# A helical minibinder against a DUF222 protein

The target is a DUF222 domain-containing protein from *Gordonia polyisoprenivorans*. All structures and binding effects described here are computed, and none has been checked by experiment.

Target sequence: MADVDGGGDASAAADMLGLYAQLHGLLDRIAAASPHVLSDTDLVTVTEEHERATRRMESVSQPALIEVENRGVYRKLGFQNISGFLSRRLRITDTFRRKRRLQALGQFTTPSGTRLSPSAPTLADGVADGVLGPDHVHAVLDVLGKIPVALPAEVHTAAEQTLGRLAREHTPAELGIRPRCRPGRGGGRGPTRYTHHRATPA

Starting design: DRERLKKLLKELGIEEDRLEKLIDKYVEKQKKKAKSKKNKKTDKKIDKPGESLKKFFRKFFKRLEKIYEKELEEEE

Folding the sequences together gives this model.
Amino acid sequence: MADVDGGGDASAAADMLGLYAQLHGLLDRIAAASPHVLSDTDLVTVTEEHERATRRMESVSQPALIEVENRGVYRKLGFQNISGFLSRRLRITDTFRRKRRLQALGQFTTPSGTRLSPSAPTLADGVADGVLGPDHVHAVLDVLGKIPVALPAEVHTAAEQTLGRLAREHTPAELGIRPRCRPGRGGGRGPTRYTHHRATPA
Amino acid sequence: DRERLKKLLKELGIEEDRLEKLIDKYVEKQKKKAKSKKNKKTDKKIDKPGESLKKFFRKFFKRLEKIYEKELEEEE
Repeated sequence: MADVDGGGDASAAADMLGLYAQLHGLLDRIAAASPHVLSDTDLVTVTEEHERATRRMESVSQPALIEVENRGVYRKLGFQNISGFLSRRLRITDTFRRKRRLQALGQFTTPSGTRLSPSAPTLADGVADGVLGPDHVHAVLDVLGKIPVALPAEVHTAAEQTLGRLAREHTPAELGIRPRCRPGRGGGRGPTRYTHHRATPA
Repeated sequence: DRERLKKLLKELGIEEDRLEKLIDKYVEKQKKKAKSKKNKKTDKKIDKPGESLKKFFRKFFKRLEKIYEKELEEEE
């Protein structure tokens, strides 16, 4: 009997909801802590760990969202599709970009019940590790979109592996189809300062 | 950090070469299939996209290479 049949396990629900309650308790404790007592080294580490945790939260969120889609739970809540759920129930502003990441990083199941690897598995690993963020994923997906569909899957797979590994060492701006330069280079094109967020990829 | 940057620069070249060779392999494979079936339109359909993709990746990898080289100079 598969869990997707809608039969709830009360013990499993208590465990997962309990874990999220503990997470919020930890966030309360972090919010109450004072960073001004930290050494410079520890302060840098804390900022890096915050970014890492934020990125990993997207990875752990995906199975639940996929389950909402698979069961059609959004219909019981009055939404016609997952986009309505994302925008109105979860209040996610850019639902197109969020769905794009879910499709690339998530593990979906075929009608026969076969679990699929993510379509972008190297990116998915980087997000799960907290090394890659949403902008990394979009930058790489944009580059991968340059590969003509007519080329074999082996080319698409090799490019995803290569770019996914490279992304761990670069900012999203450095990976983009249209790279963004620092102001003053090439006569400033306005305030498209994606590099403003590249300062701490570590 | 200096040794990490040197390793990354070397790996970048290896990754670029691997990807370009894979693109070439499939372009050549499709050319052979087209010749045996005398389908010249298929042959031309594959050549231009393959060369354009290789040119795109060459520029992409060159941009990354320059970043590593600049960082390597700053580590000195």

The 76-residue binder lays helices 1 and 3 against a stretch of target helices and loops. Helix 1 runs from the target's Glu169 to Pro152, while helix 3 reaches from Pro148 across a nonpolar patch to the region around Glu174. Residues numbered above 76 always belong to the target, and the rest to the binder. Each mutant is built on and compared with the working design, the best so far.

## 1. Leu22→Met and Phe60→Glu

Leu22 in helix 1 rests against Glu154, and Phe60 in helix 3 against Leu163 and Leu175. With Met and Glu in their places, predicted binding is much weaker, and no reliable bound arrangement emerges. A carboxylate facing leucines is the likelier cause, though the mutations are not separated.

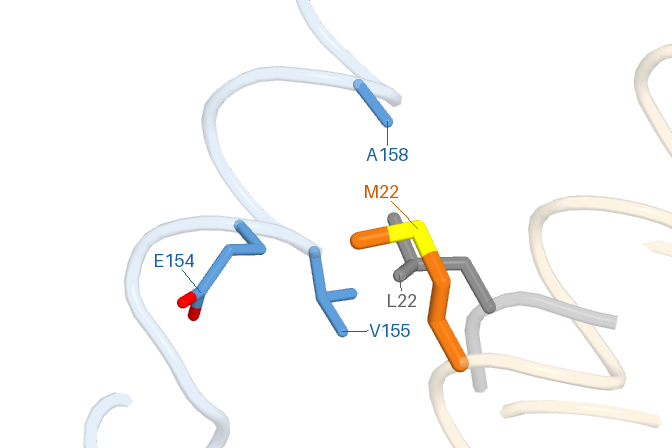
Leu22→Met beside Glu154, Val155 and Ala158, with the old side chain gray, the new one orange and target residues blue. Here and below, any dashes link polar atoms that lie close in one sampled model; some don't hold up in repeat predictions, and the text doesn't count them.

## 2. Arg63→Ile

Arg63 in helix 3 hydrogen-bonds to the backbone of Glu174 and Gly176 and touches Pro179. Substituting Ile is predicted to destabilize the complex severely, leaving the binder's placement uncertain. Its side chain has no hydrogen-bond donor, which probably leaves those backbone carbonyls without a partner.

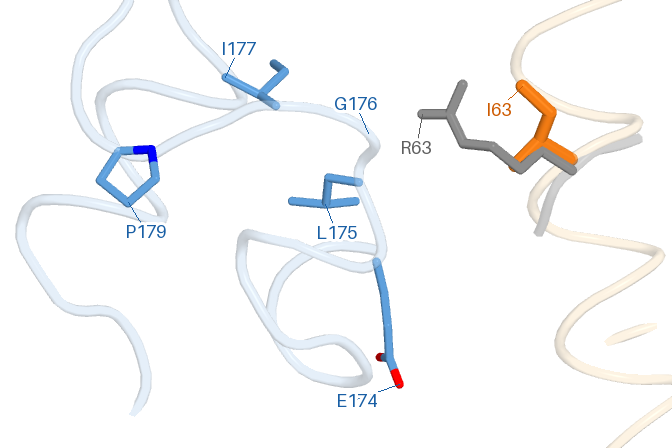
Arg63→Ile near Glu174, Gly176 and Pro179.

## 3. Pro49→Ile

Pro49, early in helix 3, lies against Pro148. Changing it to Ile leaves predicted binding about the same, and the working design stands. Ile49 only grazes Pro148, while Arg18 gains a hydrogen bond to Gln161. The proline contact appears dispensable here.

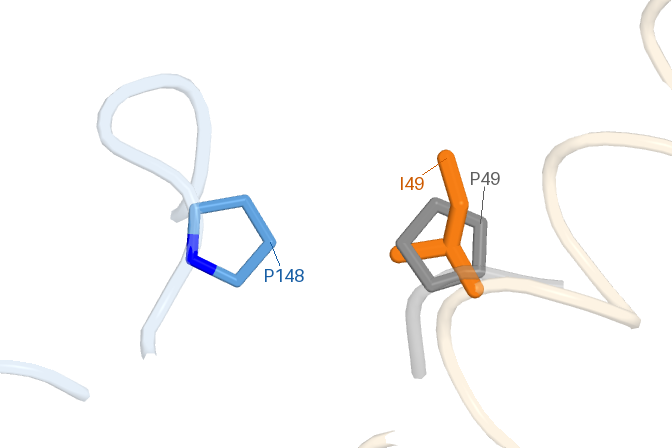
Pro49→Ile next to Pro148.

## 4. Val27→Ile

Val27 in helix 1 has no lasting contact with the target. Enlarging it to Ile is predicted to stabilize the complex greatly, and this mutant becomes the working design. Ile27 also stays clear of the target, so contacts do not explain the gain. The extra carbon may improve the binder's internal packing.

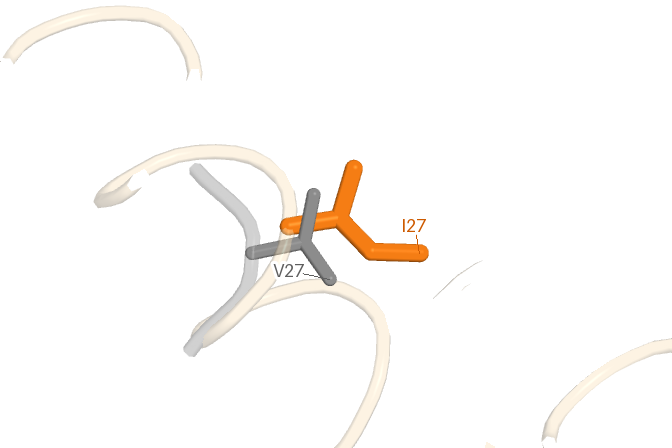
Val27→Ile, with no target residue near enough to draw.

## 5. Phe56→Tyr and Arg63→Lys

Tyr replaces Phe56, which lies against Val143 and Lys146 from helix 3, and Lys replaces the backbone-binding Arg63. Predicted binding is essentially unchanged, so neither is adopted. Tyr56 keeps both contacts, and Lys63 touches Glu174 while still bonding to the Gly176 backbone. Leu19 gains contact with Thr162 as Arg18 loses its bond there. Both replacements seem to preserve enough of the original chemistry.

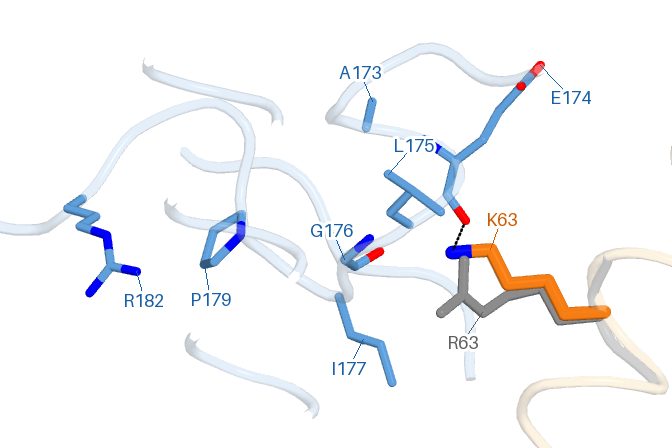
Arg63→Lys alongside Glu174, Gly176 and Pro179.

## 6. Arg63→Lys and Glu71→Lys

This mutant places Lys both at the backbone-binding position 63 and at position 71, where the binder's Glu sits close to the like-charged Glu174. Predicted binding is stronger, and both mutations join Ile27 in the working design.

Lys63 bonds to the backbone of Glu174 and Gly176, Lys71 forms a salt bridge with Glu174, and Phe60 gains contact with Ile177. Turning repulsion into attraction is a plausible explanation, although Glu71→Lys is never tested alone.

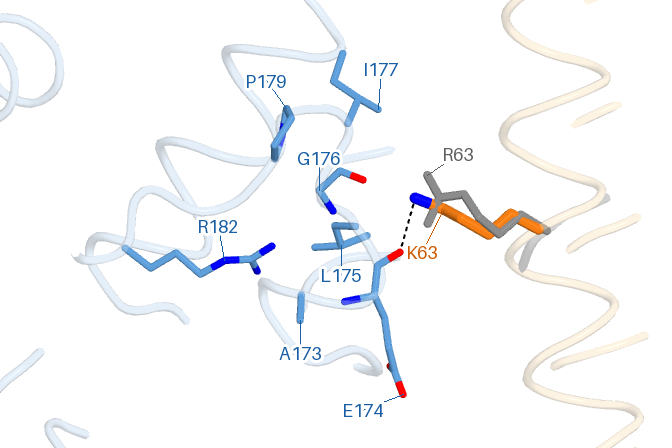
Arg63→Lys with the target segment around Glu174, Gly176 and Ile177.

## 7. Pro49→Glu and Phe56→Tyr

Glu replaces Pro49 beside Pro148, and Tyr replaces Phe56, which now touches Val143, Lys146 and Ile177. The pair is predicted to destabilize the complex markedly. Glu49 hardly reaches Pro148, and both Tyr56 and Phe60 lose Ile177. Since mutant 5 tolerates Tyr56, the charge at 49 is suspect, but the working design has changed since then and either mutation could contribute.

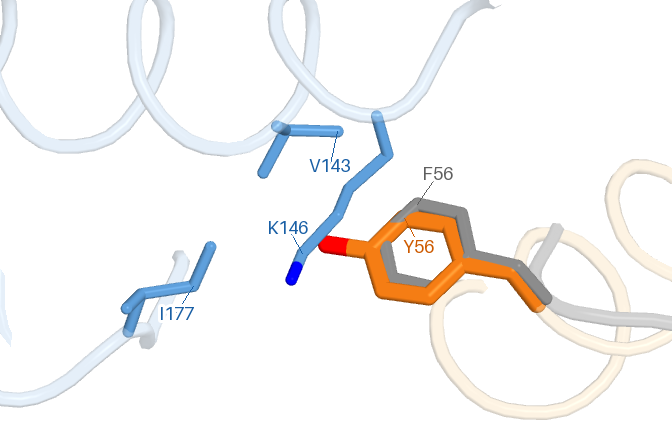
Phe56→Tyr among Val143, Lys146 and Ile177.

## 8. Lys63→Glu and Lys71→Gln

Lys63, bonded to the target backbone, becomes Glu, and Lys71, paired with Glu174, becomes Gln. Predicted binding is far weaker. Glu63 touches Ile177 but makes no backbone hydrogen bonds, Gln71 has no persistent partner, and Phe60 slips off Val143 and Ile177. Together the mutations suggest that this carbonyl-rich, acidic site prefers positively charged donors.

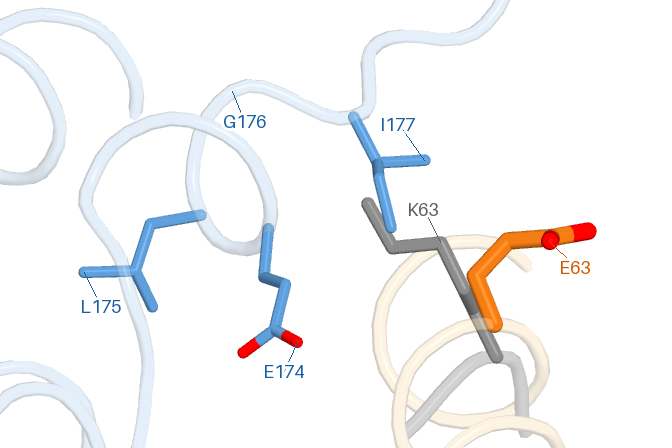
Lys63→Glu facing Glu174, Leu175, Gly176 and Ile177.

## 9. Arg18→Asp and Pro49→Val

Arg18 in helix 1 touches Ala158 and hydrogen-bonds to Thr162, close to the like-charged Arg165, while Pro49 meets Pro148. Introducing Asp18 and Val49 is predicted to destabilize the complex strongly, and no dependable pose remains. Asp might complement Arg165, but may be too short to keep arginine's contacts. The tolerance of Ile49 points toward position 18 without clearing Val49.

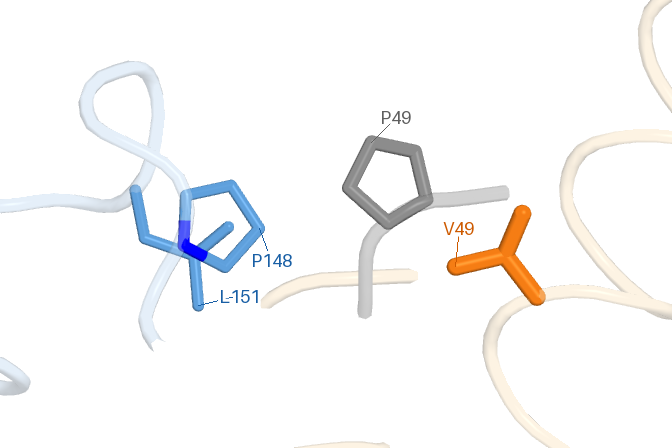
Pro49→Val near Pro148 and Leu151, with the mutant overlaid on the working design's pose.

## 10. Phe60→Leu

Phe60 contacts Val143, Leu163, Leu175 and Ile177. With Leu in its place, predicted binding is much weaker. Leu60 retains only Leu175 and Ile177. Lys59 and Lys63 pick up nearby contacts, but Leu53 leaves Pro148 and the Lys71 salt bridge disappears. Hydrophobicity alone seems insufficient, as spanning this patch probably takes the larger ring.

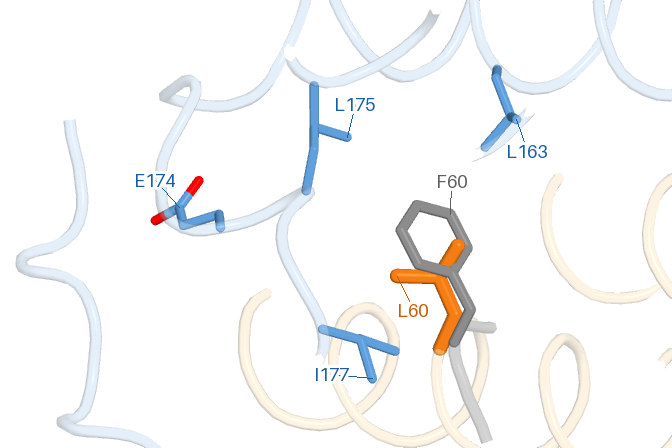
Phe60→Leu with Leu163, Glu174, Leu175 and Ile177, the earlier binder overlaid on the new pose.

## 11. Leu12→Trp and Tyr26→Phe

In helix 1, Trp replaces Leu12, which meets Leu166, and Phe replaces Tyr26, which lies against Leu151 and Pro152. Predicted binding falls steeply, and the binder cannot be placed with confidence. The bulky indole may crowd Leu166, or the missing hydroxyl may matter; the pair cannot distinguish these possibilities.

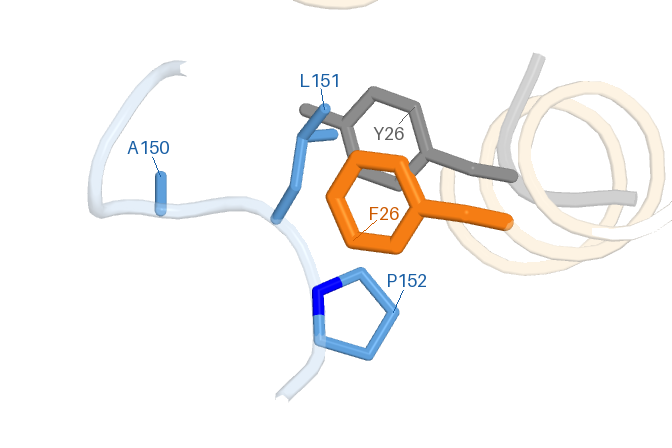
Tyr26→Phe beside Ala150, Leu151 and Pro152.

## 12. Phe57→Tyr

Phe57 in helix 3 presses against Ile147. Converting it to Tyr is predicted to destabilize the complex substantially. The new side chain only brushes Val143, Ile147, Ala159 and Leu163. These nonpolar side chains cannot hydrogen-bond to the hydroxyl, which probably displaces the ring from its seat.

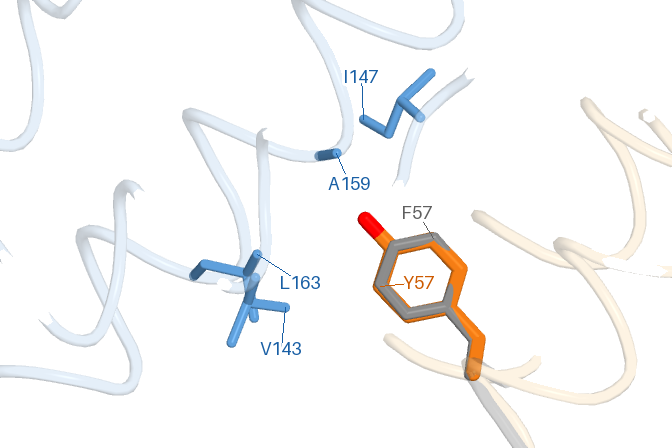
Phe57→Tyr amid Val143, Ile147, Ala159 and Leu163.

## 13. Leu8→Thr

Leu8 in helix 1 leans on Glu169. Predicted binding is far weaker with Thr, which keeps no regular contact with the target. It is probably too short to reach the glutamate, and it also favors helices less than leucine does.

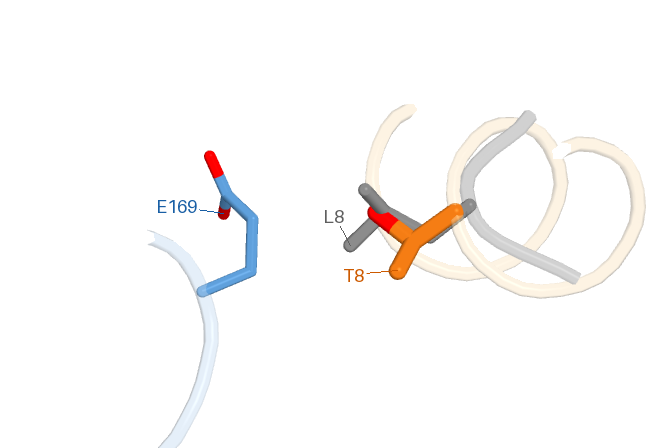
Leu8→Thr opposite Glu169.

## 14. Glu15→Ser and Leu22→Phe

Glu15 in helix 1 hydrogen-bonds to Thr162 and forms a salt bridge with Arg165, while Leu22 touches Glu154. With Ser15 and Phe22, predicted binding is weaker. Ser15 scarcely meets Thr162 and forms neither bond. Phe22 adds Ala158 and Phe57 gains Val143, but Pro49 leaves Pro148. The added nonpolar contacts may not repay the lost polar ones.

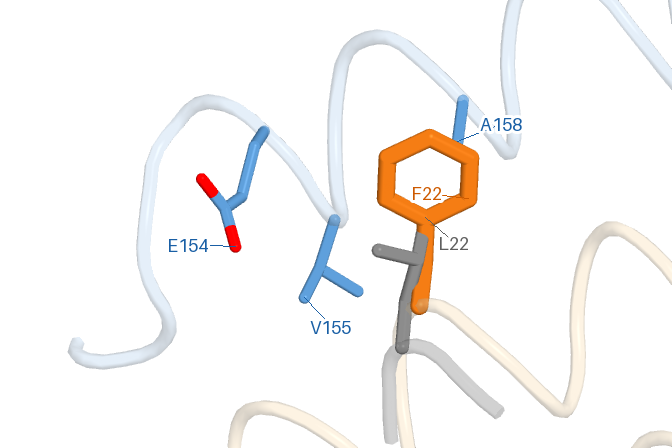
Leu22→Phe next to Glu154, Val155 and Ala158.

## 15. Leu22→Gln and Phe56→Tyr

Gln replaces Leu22 at Glu154, and Tyr replaces Phe56 at Val143, Lys146 and Ile177. This combination is predicted to destabilize the complex sharply. Tyr56 keeps its neighbors, but Gln22 trades Glu154 for Ala158. Phe57 gains Val143, while Pro49 and Leu53 both lose Pro148. A polar residue at 22 may unsettle the packing, though Tyr56 could share responsibility.

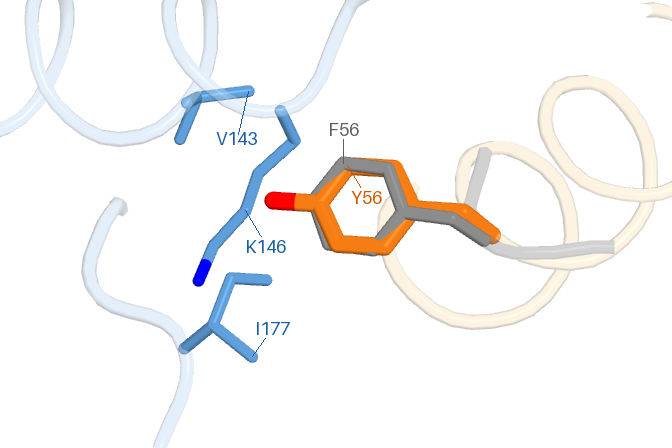
Phe56→Tyr against Val143, Lys146 and Ile177.

## 16. Leu53→Thr

Leu53 in helix 3 sits against Ile147 and Pro148. Mutating it to Thr makes predicted binding much weaker, with no well-defined complex. The shorter, polar side chain probably covers this hydrophobic loop poorly.

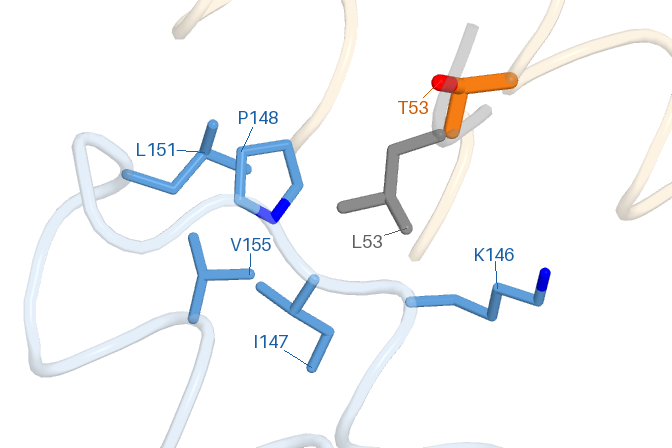
Leu53→Thr near Ile147, Pro148 and Leu151, with the mutant overlaid on the working design's pose.

## What the target asks of a binder

The best design is mutant 6, carrying Val27→Ile, Arg63→Lys and Glu71→Lys. Its interface is modeled with confidence, and its predicted binding is much stronger than that of the starting design.

Final design: DRERLKKLLKELGIEEDRLEKLIDKYIEKQKKKAKSKKNKKTDKKIDKPGESLKKFFRKFFKKLEKIYEKKLEEEE

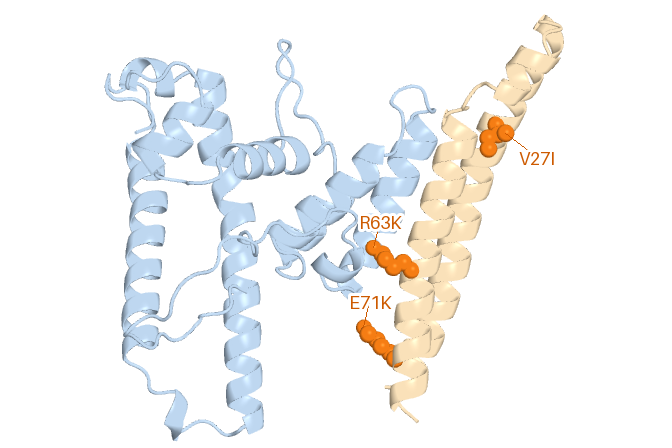
The final complex, with the target pale blue, the binder pale orange and side chains that differ from the start as orange spheres.

On helix 3, the predictions favor a hydrophobic face: Leu53 against Ile147 and Pro148, Phe57 against Ile147, and Phe60 spanning Val143, Leu163, Leu175 and Ile177. They also favor Lys or Arg at 63 for the backbone of Glu174 and Gly176 and, with Lys63, a Lys at 71 to pair with Glu174.

On helix 1, they favor Leu8 against Glu169 and, away from the interface, Ile over Val at 27. Paired mutations give weaker support for keeping Leu12, Glu15, Arg18, Leu22 and Tyr26.

The changes to avoid, by these predictions, are shortening Leu8 or Leu53 to Thr, shrinking Phe60, adding a hydroxyl to Phe57, and removing the hydrogen-bond donor at 63.